Mutating a minibinder against an SMI1/KNR4 family protein

The target is an SMI1/KNR4 family protein.

Target sequence: METIFEVNYQNPIGDIDDDIDDELTPFQYALEELRRYAEPEFYIKLKGDYRVHFYIYADITACYEDIVKSVKRVKNNWAGKDDIWFCEQGSDFYFYYEIKDKGVELEYKKGPDVGIYNGKIPDMKLFISKLEYIQVWETLFKELSTLIEEKLNKKINLPF

Starting binder: GSRPASEEEKEYIFESALPLLVQFVPDEEEAKEMIRQVIEENKGASYDKLSRAIKRFLLKIYKQ

Backbone model:
């Protein structure tokens, strides 16, 4: 299981609405600002070279709290089950996770409204190390932090 | 701030959210009314702000 992060430059098409929600965390706020300057691509590689696609400015910003919570739980050796629903149109898939002493049982599961690209990825379960789960998300947030610093001249602390 | 979401933008948000919400609120008319209420509660919000409010609402229903 591994992070795939690529910065593919595209010109923003049309006016991007800059009414940014004051209730966002500093990191989420910076992501909303970042969308005017960059369109990074994010995938998580699963078994069999399958790559689950994520929309940064939709999936990651909307599920920010659930993602951060999951990473903190693994770091703190919390034991239990929870999930993250990536509920953007064209996404509609889940990461179910169970945190155990020796690792994390992760399940990728599609919802009925999943988009064509992620819809071709079979539902699957993985058992991965705690470090591997943490590194997948840490790598993404470090890459985003670097891009935020480059484009916005802002230093933002990681949320975990 | 930005300008308020247009009627076309509100319609797009409504149409995008409905198939996701009906996964957990199977009475379609009830689901439609819930979305309309969130849109009304965020009257005057920009497209991006309204879209985020709808997504937060979807996640709240899911975690109920």
């Amino acid at each position: 299981m591994e992070t795939i992060f690529e910065v593919n430059y595209q010109n923003p098409i049309g006016d991007i609405d800059d009414d940014i929600d004051d209730e966002l965390t500093p990191f989420q706020y910076a992501l909303e600002e970042l969308r005017r300057y960059a369109e990074p691509e994010f995938y998580i590689k699963l078994k069999g070279d399958y790559r689950v696609h994520f929309y940064i400015y939709a999936d990651i910003t909307a599920c920010y709290e659930d993602i951060v919570k999951s990473v903190k739980r693994v770091k703190n050796n919390w034991a239990g089950k929870d999930d993250i629903w990536f509920c953007e149109q064209g996404s509609d898939f889940y990461f179910y996770y169970e945190i155990k002493d020796k690792g994390v049982e992760l399940e990728y599961k599609k919802g009925p409204d999943v988009g064509i690209y992620n819809g071709k990825i079979p539902d699957m379960k993985l058992f991965i190390s705690k470090l591997e789960y943490i590194q997948v998300w840490e790598t993404l947030f470090k890459e985003l932090s670097t891009l935020i610093e480059e484009k916005l001249n802002k230093k933002i602390n990681l949320p975990f | 701030g930005s300008r308020p979401a247009s009627e076309e933008e509100k319609e797009y948000i409504f149409e995008s959210a409905l198939p996701l919400l009906v996964q957990f609120v199977p009475d379609e008319e009830e689901a439609k009314e819930m979305i309309r209420q969130v849109i009304e509660e965020n009257k005057g919000a920009s497209y991006d702000k309204l879209s985020r409010a709808i997504k937060r609402f979807l996640l709240k229903i899911y975690k109920q």

All structures and binding outcomes here come from computer predictions, and none has been measured.

1. First up are glycine 1 to glutamine and arginine 56 to glutamate; relative to the starting binder, predicted binding deteriorates sharply. The binder's Gly1 has no steady contact, but Arg56 forms a salt bridge with the target's Asp21. Glutamate would put like charges together there, a plausible cause, although the variant cannot be placed reliably on the target. The starting design remains the reference.

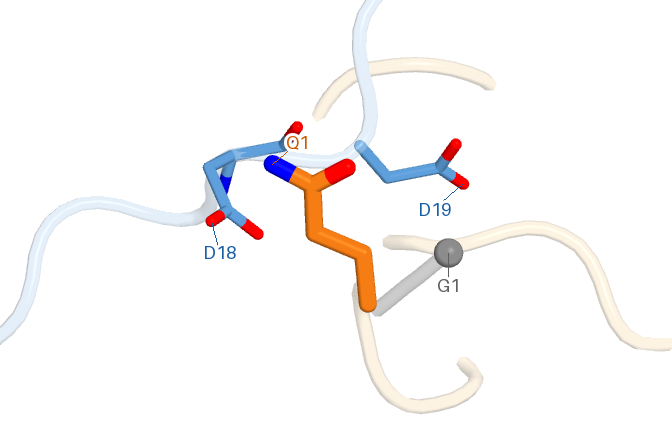
Glycine 1 to glutamine, overlaid on the earlier pose near target Asp18 and Asp19, with the old side chain gray, the new one orange and target residues blue. Dashes in these pictures mark polar contacts in a single prediction; the description keeps to bonds found in a majority of the models.

2. The mutations are tyrosine 12 to phenylalanine and tyrosine 62 to threonine, and the modelled hold on the target is much looser. Tyr12 only grazes the target's Gln89, while Tyr62, in the binder's third helix, hydrogen-bonds to target Asp83 and lies against Trp85 and Tyr94. Short, branched threonine may not manage that hydrogen bond, but there is no dependable pose to check. Both mutations are dropped.

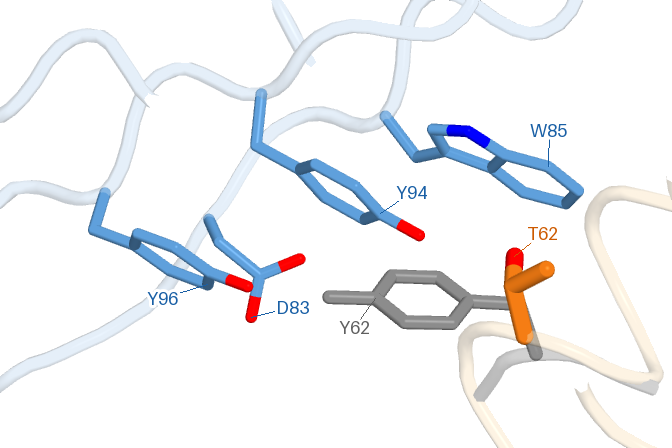
Tyrosine 62 to threonine, overlaid on the earlier pose beside target Asp83, Trp85, Tyr94 and Tyr96.

3. The variant with lysine 55 to histidine and tyrosine 62 to aspartate is predicted to bind far worse. In the reference, Lys55 touches the target's Ala62 and forms a salt bridge with its Glu88. Histidine is mostly uncharged, and aspartate would bring a negative charge up to the target's Asp83. Either could hurt, and the new pose is too uncertain to tell. The reference stays.

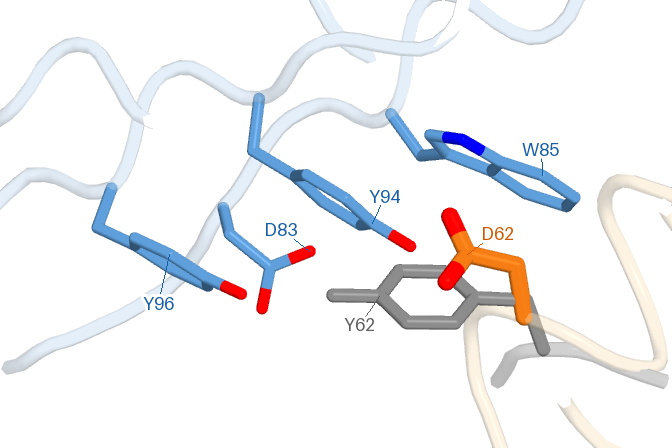
Tyrosine 62 to aspartate, overlaid on the earlier pose beside target Asp83, Trp85, Tyr94 and Tyr96.

4. For glutamate 41 to lysine with serine 46 to threonine, the computed call is worse. Glu41, in the binder's second helix, has no lasting contact, whereas Ser46, in the following loop, hydrogen-bonds to the target's Asp17 and Asp19. Threonine keeps the hydroxyl, but its extra methyl group might crowd the site. No trustworthy pose emerges to test that idea, and the pair is discarded.

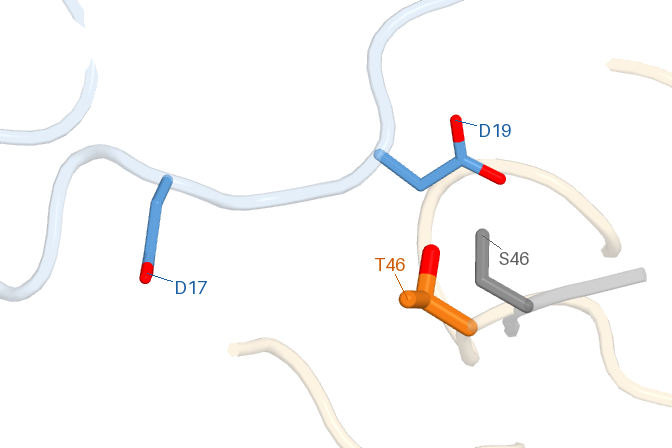
Serine 46 to threonine, with target Asp17 and Asp19.

5. After phenylalanine 24 to histidine and leucine 58 to methionine, the predicted affinity is higher. Phe24, in the binder's first helix, rests against the target's Trp85. Histidine preserves that contact and also reaches target Tyr94, touching it and forming a hydrogen bond that phenylalanine's ring cannot make. Flexible Met58 settles against target Cys87, which leucine only brushed, and the binder's Arg52 gains packing with target Glu32. Either mutation may be responsible, and both enter the new reference.

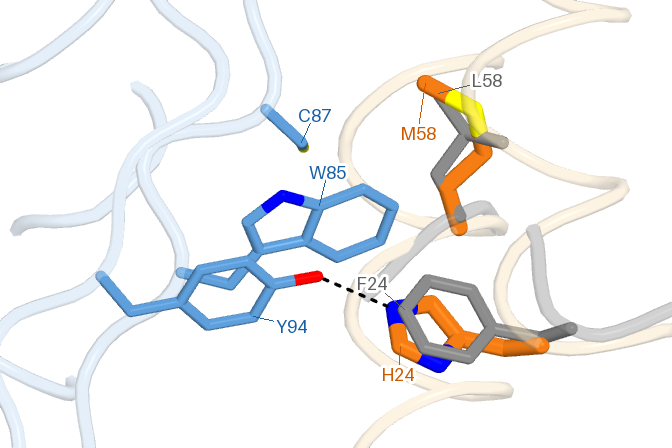
Phenylalanine 24 to histidine and leucine 58 to methionine, with target Trp85, Cys87 and Tyr94.

6. With leucine 20 to histidine and glutamine 23 to tyrosine, the binder is expected to grip much less well. Leu20 sits against the target's Trp85 and Asp92, while Gln23 hydrogen-bonds to its Asp92 and Tyr94 and touches Pro112. Rigid rings probably fit poorly where leucine and a slender amide sat, though the prediction offers no reliable arrangement. Neither is kept.

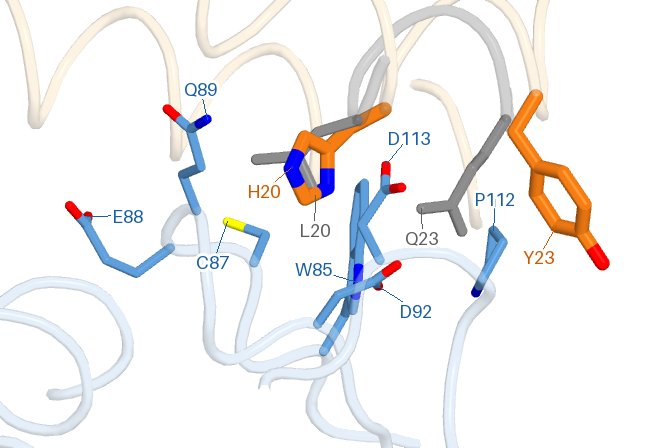
Leucine 20 to histidine and glutamine 23 to tyrosine, with target residues including Trp85, Asp92 and Pro112.

7. Next come alanine 45 to leucine and serine 46 to glutamate; against the reference, predicted binding falls steeply. Leu45 loses alanine's faint contact with the target's Asp19. Glu46 gives up serine's hydrogen bonds to target Asp17 and Asp19 and merely skims Asp17, as one might expect of an acid approaching an acidic loop. Elsewhere, the binder's Pro19 and Arg52 lose their packing with target Asp113 and Glu32, respectively. The reference stands.

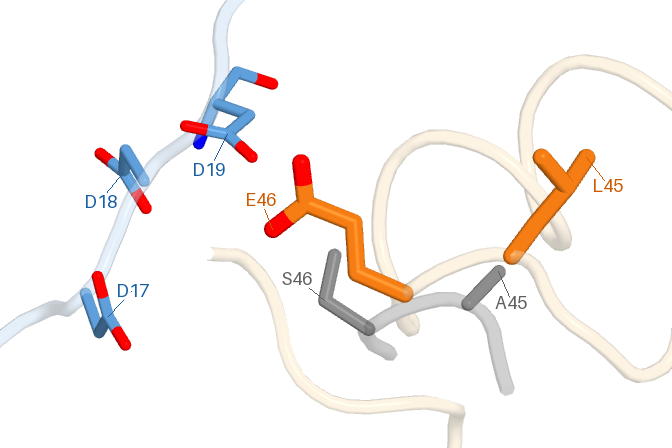
Serine 46 to glutamate and alanine 45 to leucine, with target Asp17, Asp18 and Asp19.

8. Changing leucine 20 to proline and histidine 24 to arginine leaves the modelled hold far looser. Proline lacks a backbone NH and tends to disrupt helices, so it may distort the first helix while removing leucine's contact with the target's Trp85. Arginine also replaces the ring that hydrogen-bonds to target Tyr94. The variant finds no convincing pose and is set aside.

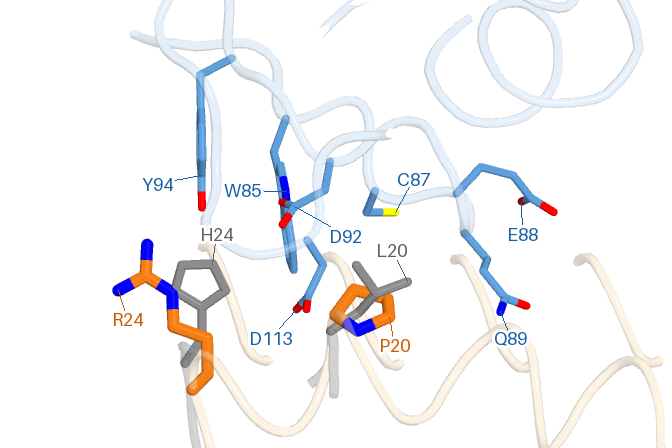
Leucine 20 to proline and histidine 24 to arginine, with target residues including Trp85, Asp92 and Tyr94.

9. The variant with proline 19 to serine and valine 22 to threonine is predicted to bind better. The binder's Pro19 simply leans against the target's Asp113, whereas serine donates a hydrogen bond to it. Removing a proline may also ease the first helix. Neither valine nor threonine at position 22 makes steady contact, so serine is the likelier contributor, though it is not tested alone. Both carry forward into the reference.

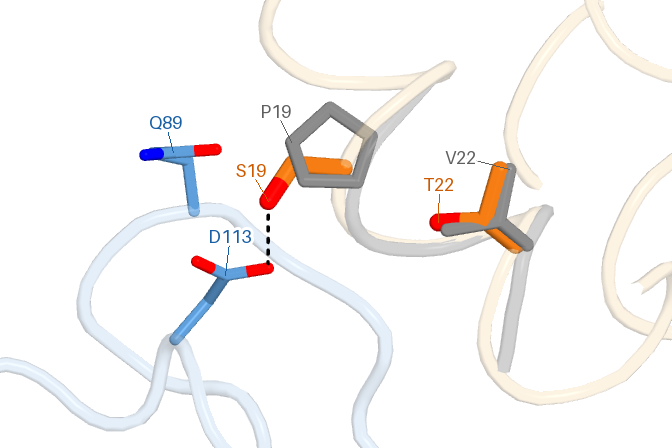
Proline 19 to serine and valine 22 to threonine, with target Gln89 and Asp113.

10. For arginine 3 to isoleucine with lysine 49 to asparagine, the computed call is far worse. Binder position 3 has no regular contact before or after. Asn49 trades lysine's salt bridge with the target's Asp19 for a hydrogen bond to that residue's backbone, and the binder's Gln23 gains a hydrogen bond to target Asp113. Both mutations remove positive charge, which probably matters against such an acidic surface. The reference is unchanged.

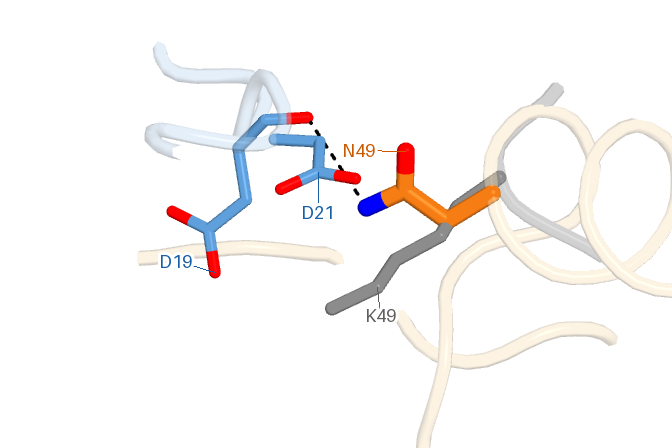
Lysine 49 to asparagine, with target Asp19 and Asp21.

11. After arginine 52 to glutamate and lysine 63 to proline, the expected affinity is much lower. In the reference, Arg52 forms a salt bridge with the target's Glu32, although it also lies near target Arg35. Lys63 pairs with the target's Asp82 and Asp83 and hydrogen-bonds to the Asp83 backbone. Neither replacement can supply those salt bridges, which may explain why no credible pose appears. Both are dropped.

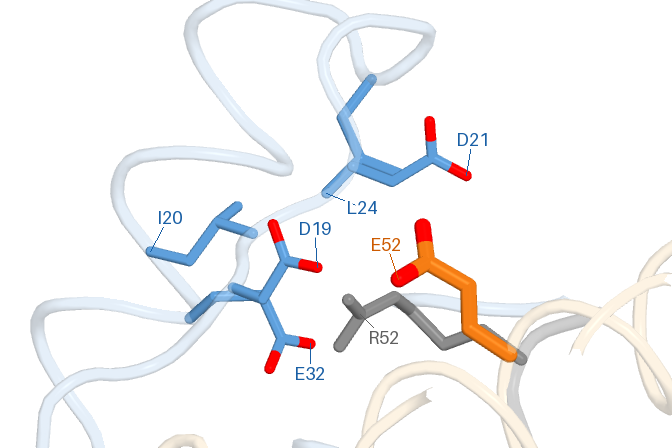
Arginine 52 to glutamate, overlaid on the earlier pose beside target Asp19, Ile20, Asp21, Leu24 and Glu32.

12. With tyrosine 12 to alanine and tyrosine 62 to tryptophan, the binder is predicted to grip far less well. Trp62 retains tyrosine's contacts with the target's Asp83, Trp85 and Tyr94, and even reaches Tyr96. Ala12 loses a marginal touch on target Gln89, and the binder's Lys55 slips off target Ala62. These small shifts do not explain so large a drop. The reference stays.

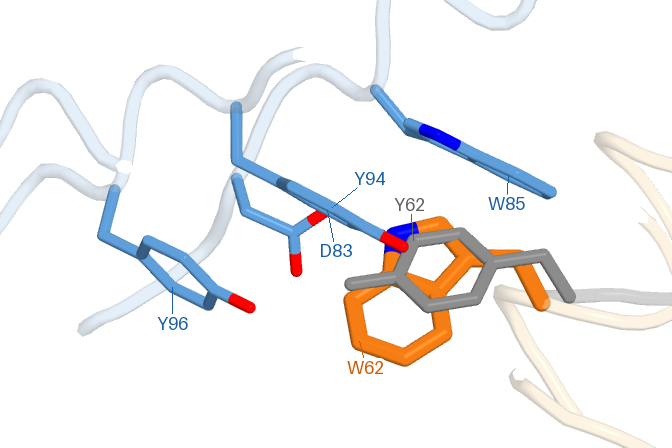
Tyrosine 62 to tryptophan, with target Asp83, Trp85, Tyr94 and Tyr96.

13. This variant combines leucine 20 to phenylalanine and glutamine 23 to arginine; predicted binding deteriorates greatly. Phe20 touches the same target residues as leucine, while Arg23 swaps glutamine's hydrogen bonds for salt bridges with target Asp92 and Asp113. However, the binder's His24 loses both its hydrogen bond and its packing with target Tyr94, and Lys55 leaves target Ala62. The bulkier pair may be pushing its neighbours out of place, and it is not kept.

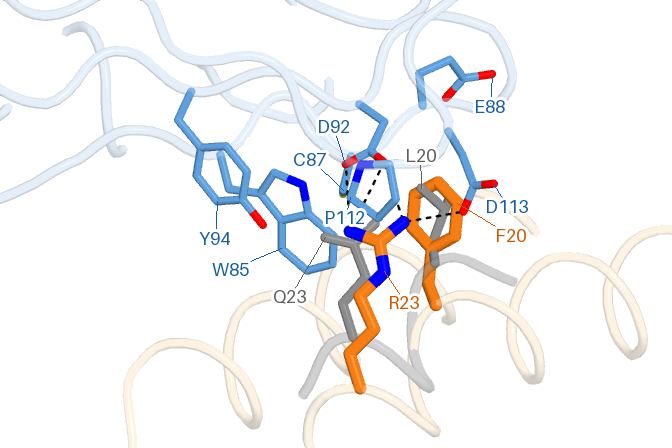
Leucine 20 to phenylalanine and glutamine 23 to arginine, with target residues including Trp85, Asp92, Tyr94 and Asp113.

14. The mutations are methionine 58 to leucine and tyrosine 62 to arginine, and the computed hold is much looser. The restored Leu58 touches the target's Trp85 as well as Cys87. Arg62 forms a salt bridge with target Asp83 and stays against Trp85 and Tyr94, while the binder's Asp48 moves against target Asp17. The contacts look reasonable and leave the loss unexplained. The reference holds.

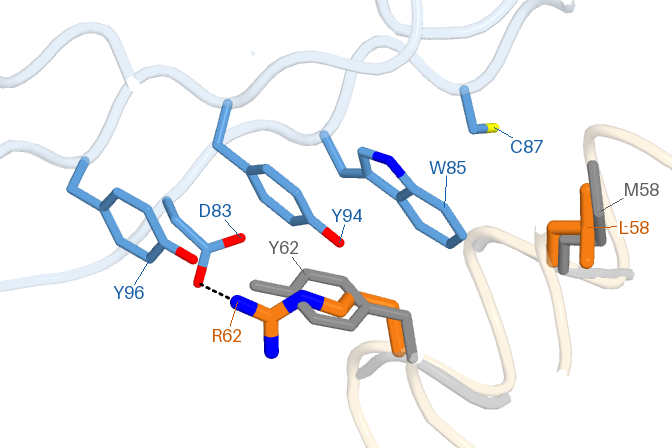
Tyrosine 62 to arginine and methionine 58 to leucine, with target Asp83, Trp85, Cys87, Tyr94 and Tyr96.

15. The variant with glutamate 7 to aspartate and tyrosine 62 to asparagine probably binds better, according to the prediction. Binder position 7 has no steady contact either way. Asn62 keeps the hydrogen bond to the target's Asp83 and the contact with Trp85, but no longer reaches Tyr94. The binder's Met58 now meets target Trp85, and its Asp48 touches target Asp17. A compact, neutral hydrogen-bond donor may let the third helix seat more snugly, though the mutations are not separated. Both join the reference.

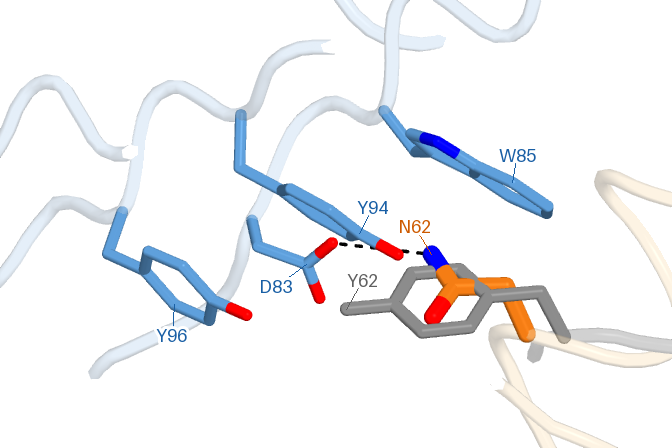
Tyrosine 62 to asparagine, with target Asp83, Trp85, Tyr94 and Tyr96.

16. For leucine 20 to methionine with lysine 55 to glutamate, the modelled call is far worse. Leu20 lies against the target's Trp85, Glu88, Asp92 and Asp113, while Lys55 runs along its Ala62 and Cys87 and pairs with Glu88. Methionine is a mild substitution, so turning that salt bridge into a repulsion seems the likelier problem. The variant's placement is uncertain, and neither mutation survives.

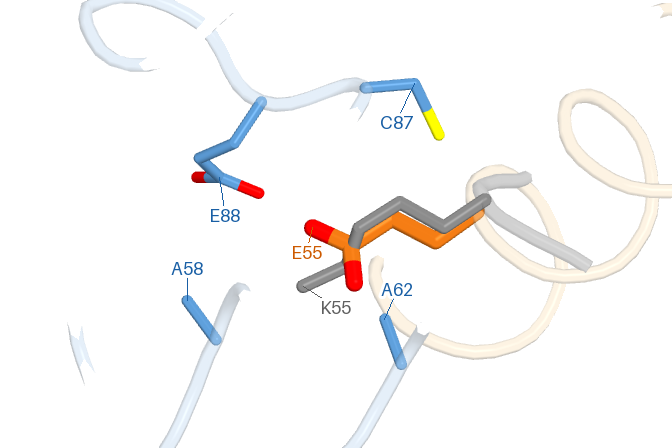
Lysine 55 to glutamate, overlaid on the earlier pose beside target Ala58, Ala62, Cys87 and Glu88.

17. After arginine 52 to tyrosine and lysine 55 to histidine, the predicted affinity is lower. Tyr52 abandons arginine's hydrogen bond to the backbone of target Asp19, instead touching the target's Leu24, Thr61 and Ala62 and hydrogen-bonding to Gln28. His55 retains lysine's packing and hydrogen-bonds to the backbone of target Cys87, but the Glu88 salt bridge is gone. The new contacts apparently do not make up for the lost positive charge, and the reference stays.

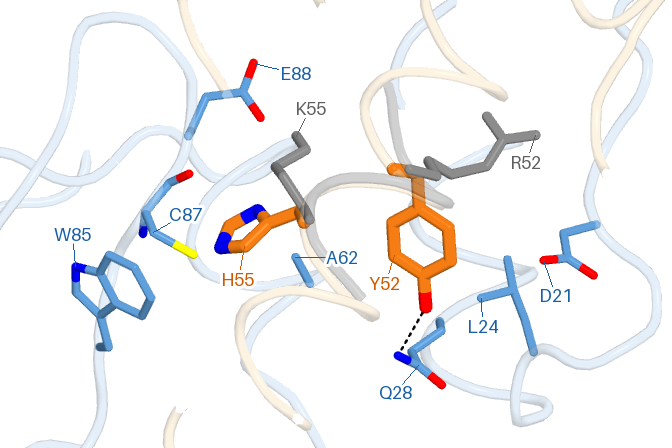
Lysine 55 to histidine and arginine 52 to tyrosine, with target residues including Leu24, Gln28, Ala62, Cys87 and Glu88.

18. With serine 16 to leucine and asparagine 62 to isoleucine, the binder is expected to grip much worse. Ser16 sits against the target's Gln89, where leucine may be too large. Isoleucine's side chain cannot replace asparagine's hydrogen bond to target Asp83. Without a reliable pose these remain inferences, and both mutations are discarded.

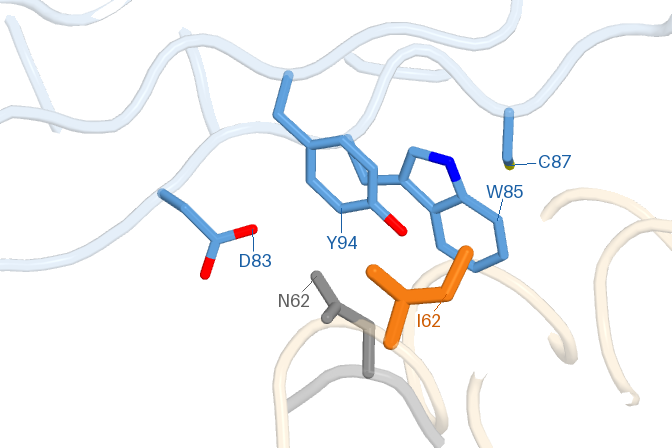
Asparagine 62 to isoleucine, overlaid on the earlier pose beside target Asp83, Trp85, Cys87 and Tyr94.

The best design overall is variant 15, which has a confidently modelled interface and is predicted to bind far better than the start. It carries Asp7, Ser19, Thr22, His24, Met58 and Asn62.

Final binder: GSRPASDEEKEYIFESALSLLTQHVPDEEEAKEMIRQVIEENKGASYDKLSRAIKRFMLKINKQ

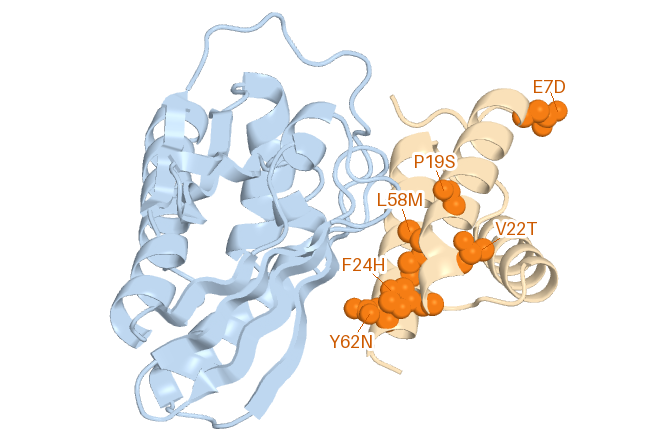
The final complex, with the target pale blue, the binder pale orange and the side chains that differ from the start as orange spheres.

The predictions favor a binder that covers the target's Trp85 and Cys87 with well-fitting side chains: Leu20 and His24 from the first helix, and Met58 and Leu59 from the third. Around that patch they favor neutral hydrogen-bonding groups, with binder Ser19 meeting target Asp113, Gln23 meeting Asp92 and Tyr94, His24 meeting Tyr94, Ser46 meeting Asp17, and Asn62 meeting Asp83. They also favor positive charge facing the target's acids, especially binder Lys55 at Glu88 and Lys63 at Asp82 and Asp83, with Lys49, Arg52 and Arg56 retained.

Because the mutations come in pairs, the warnings are tentative. The predictions disfavor acids at binder positions 46, 52, 55, 56 and 62, new prolines in the contacting helices, and extra bulk at positions 20 and 23. Added contacts alone are no guarantee: variants with Arg23, Arg62 or Trp62 gain salt bridges or packing and are still predicted to bind much worse.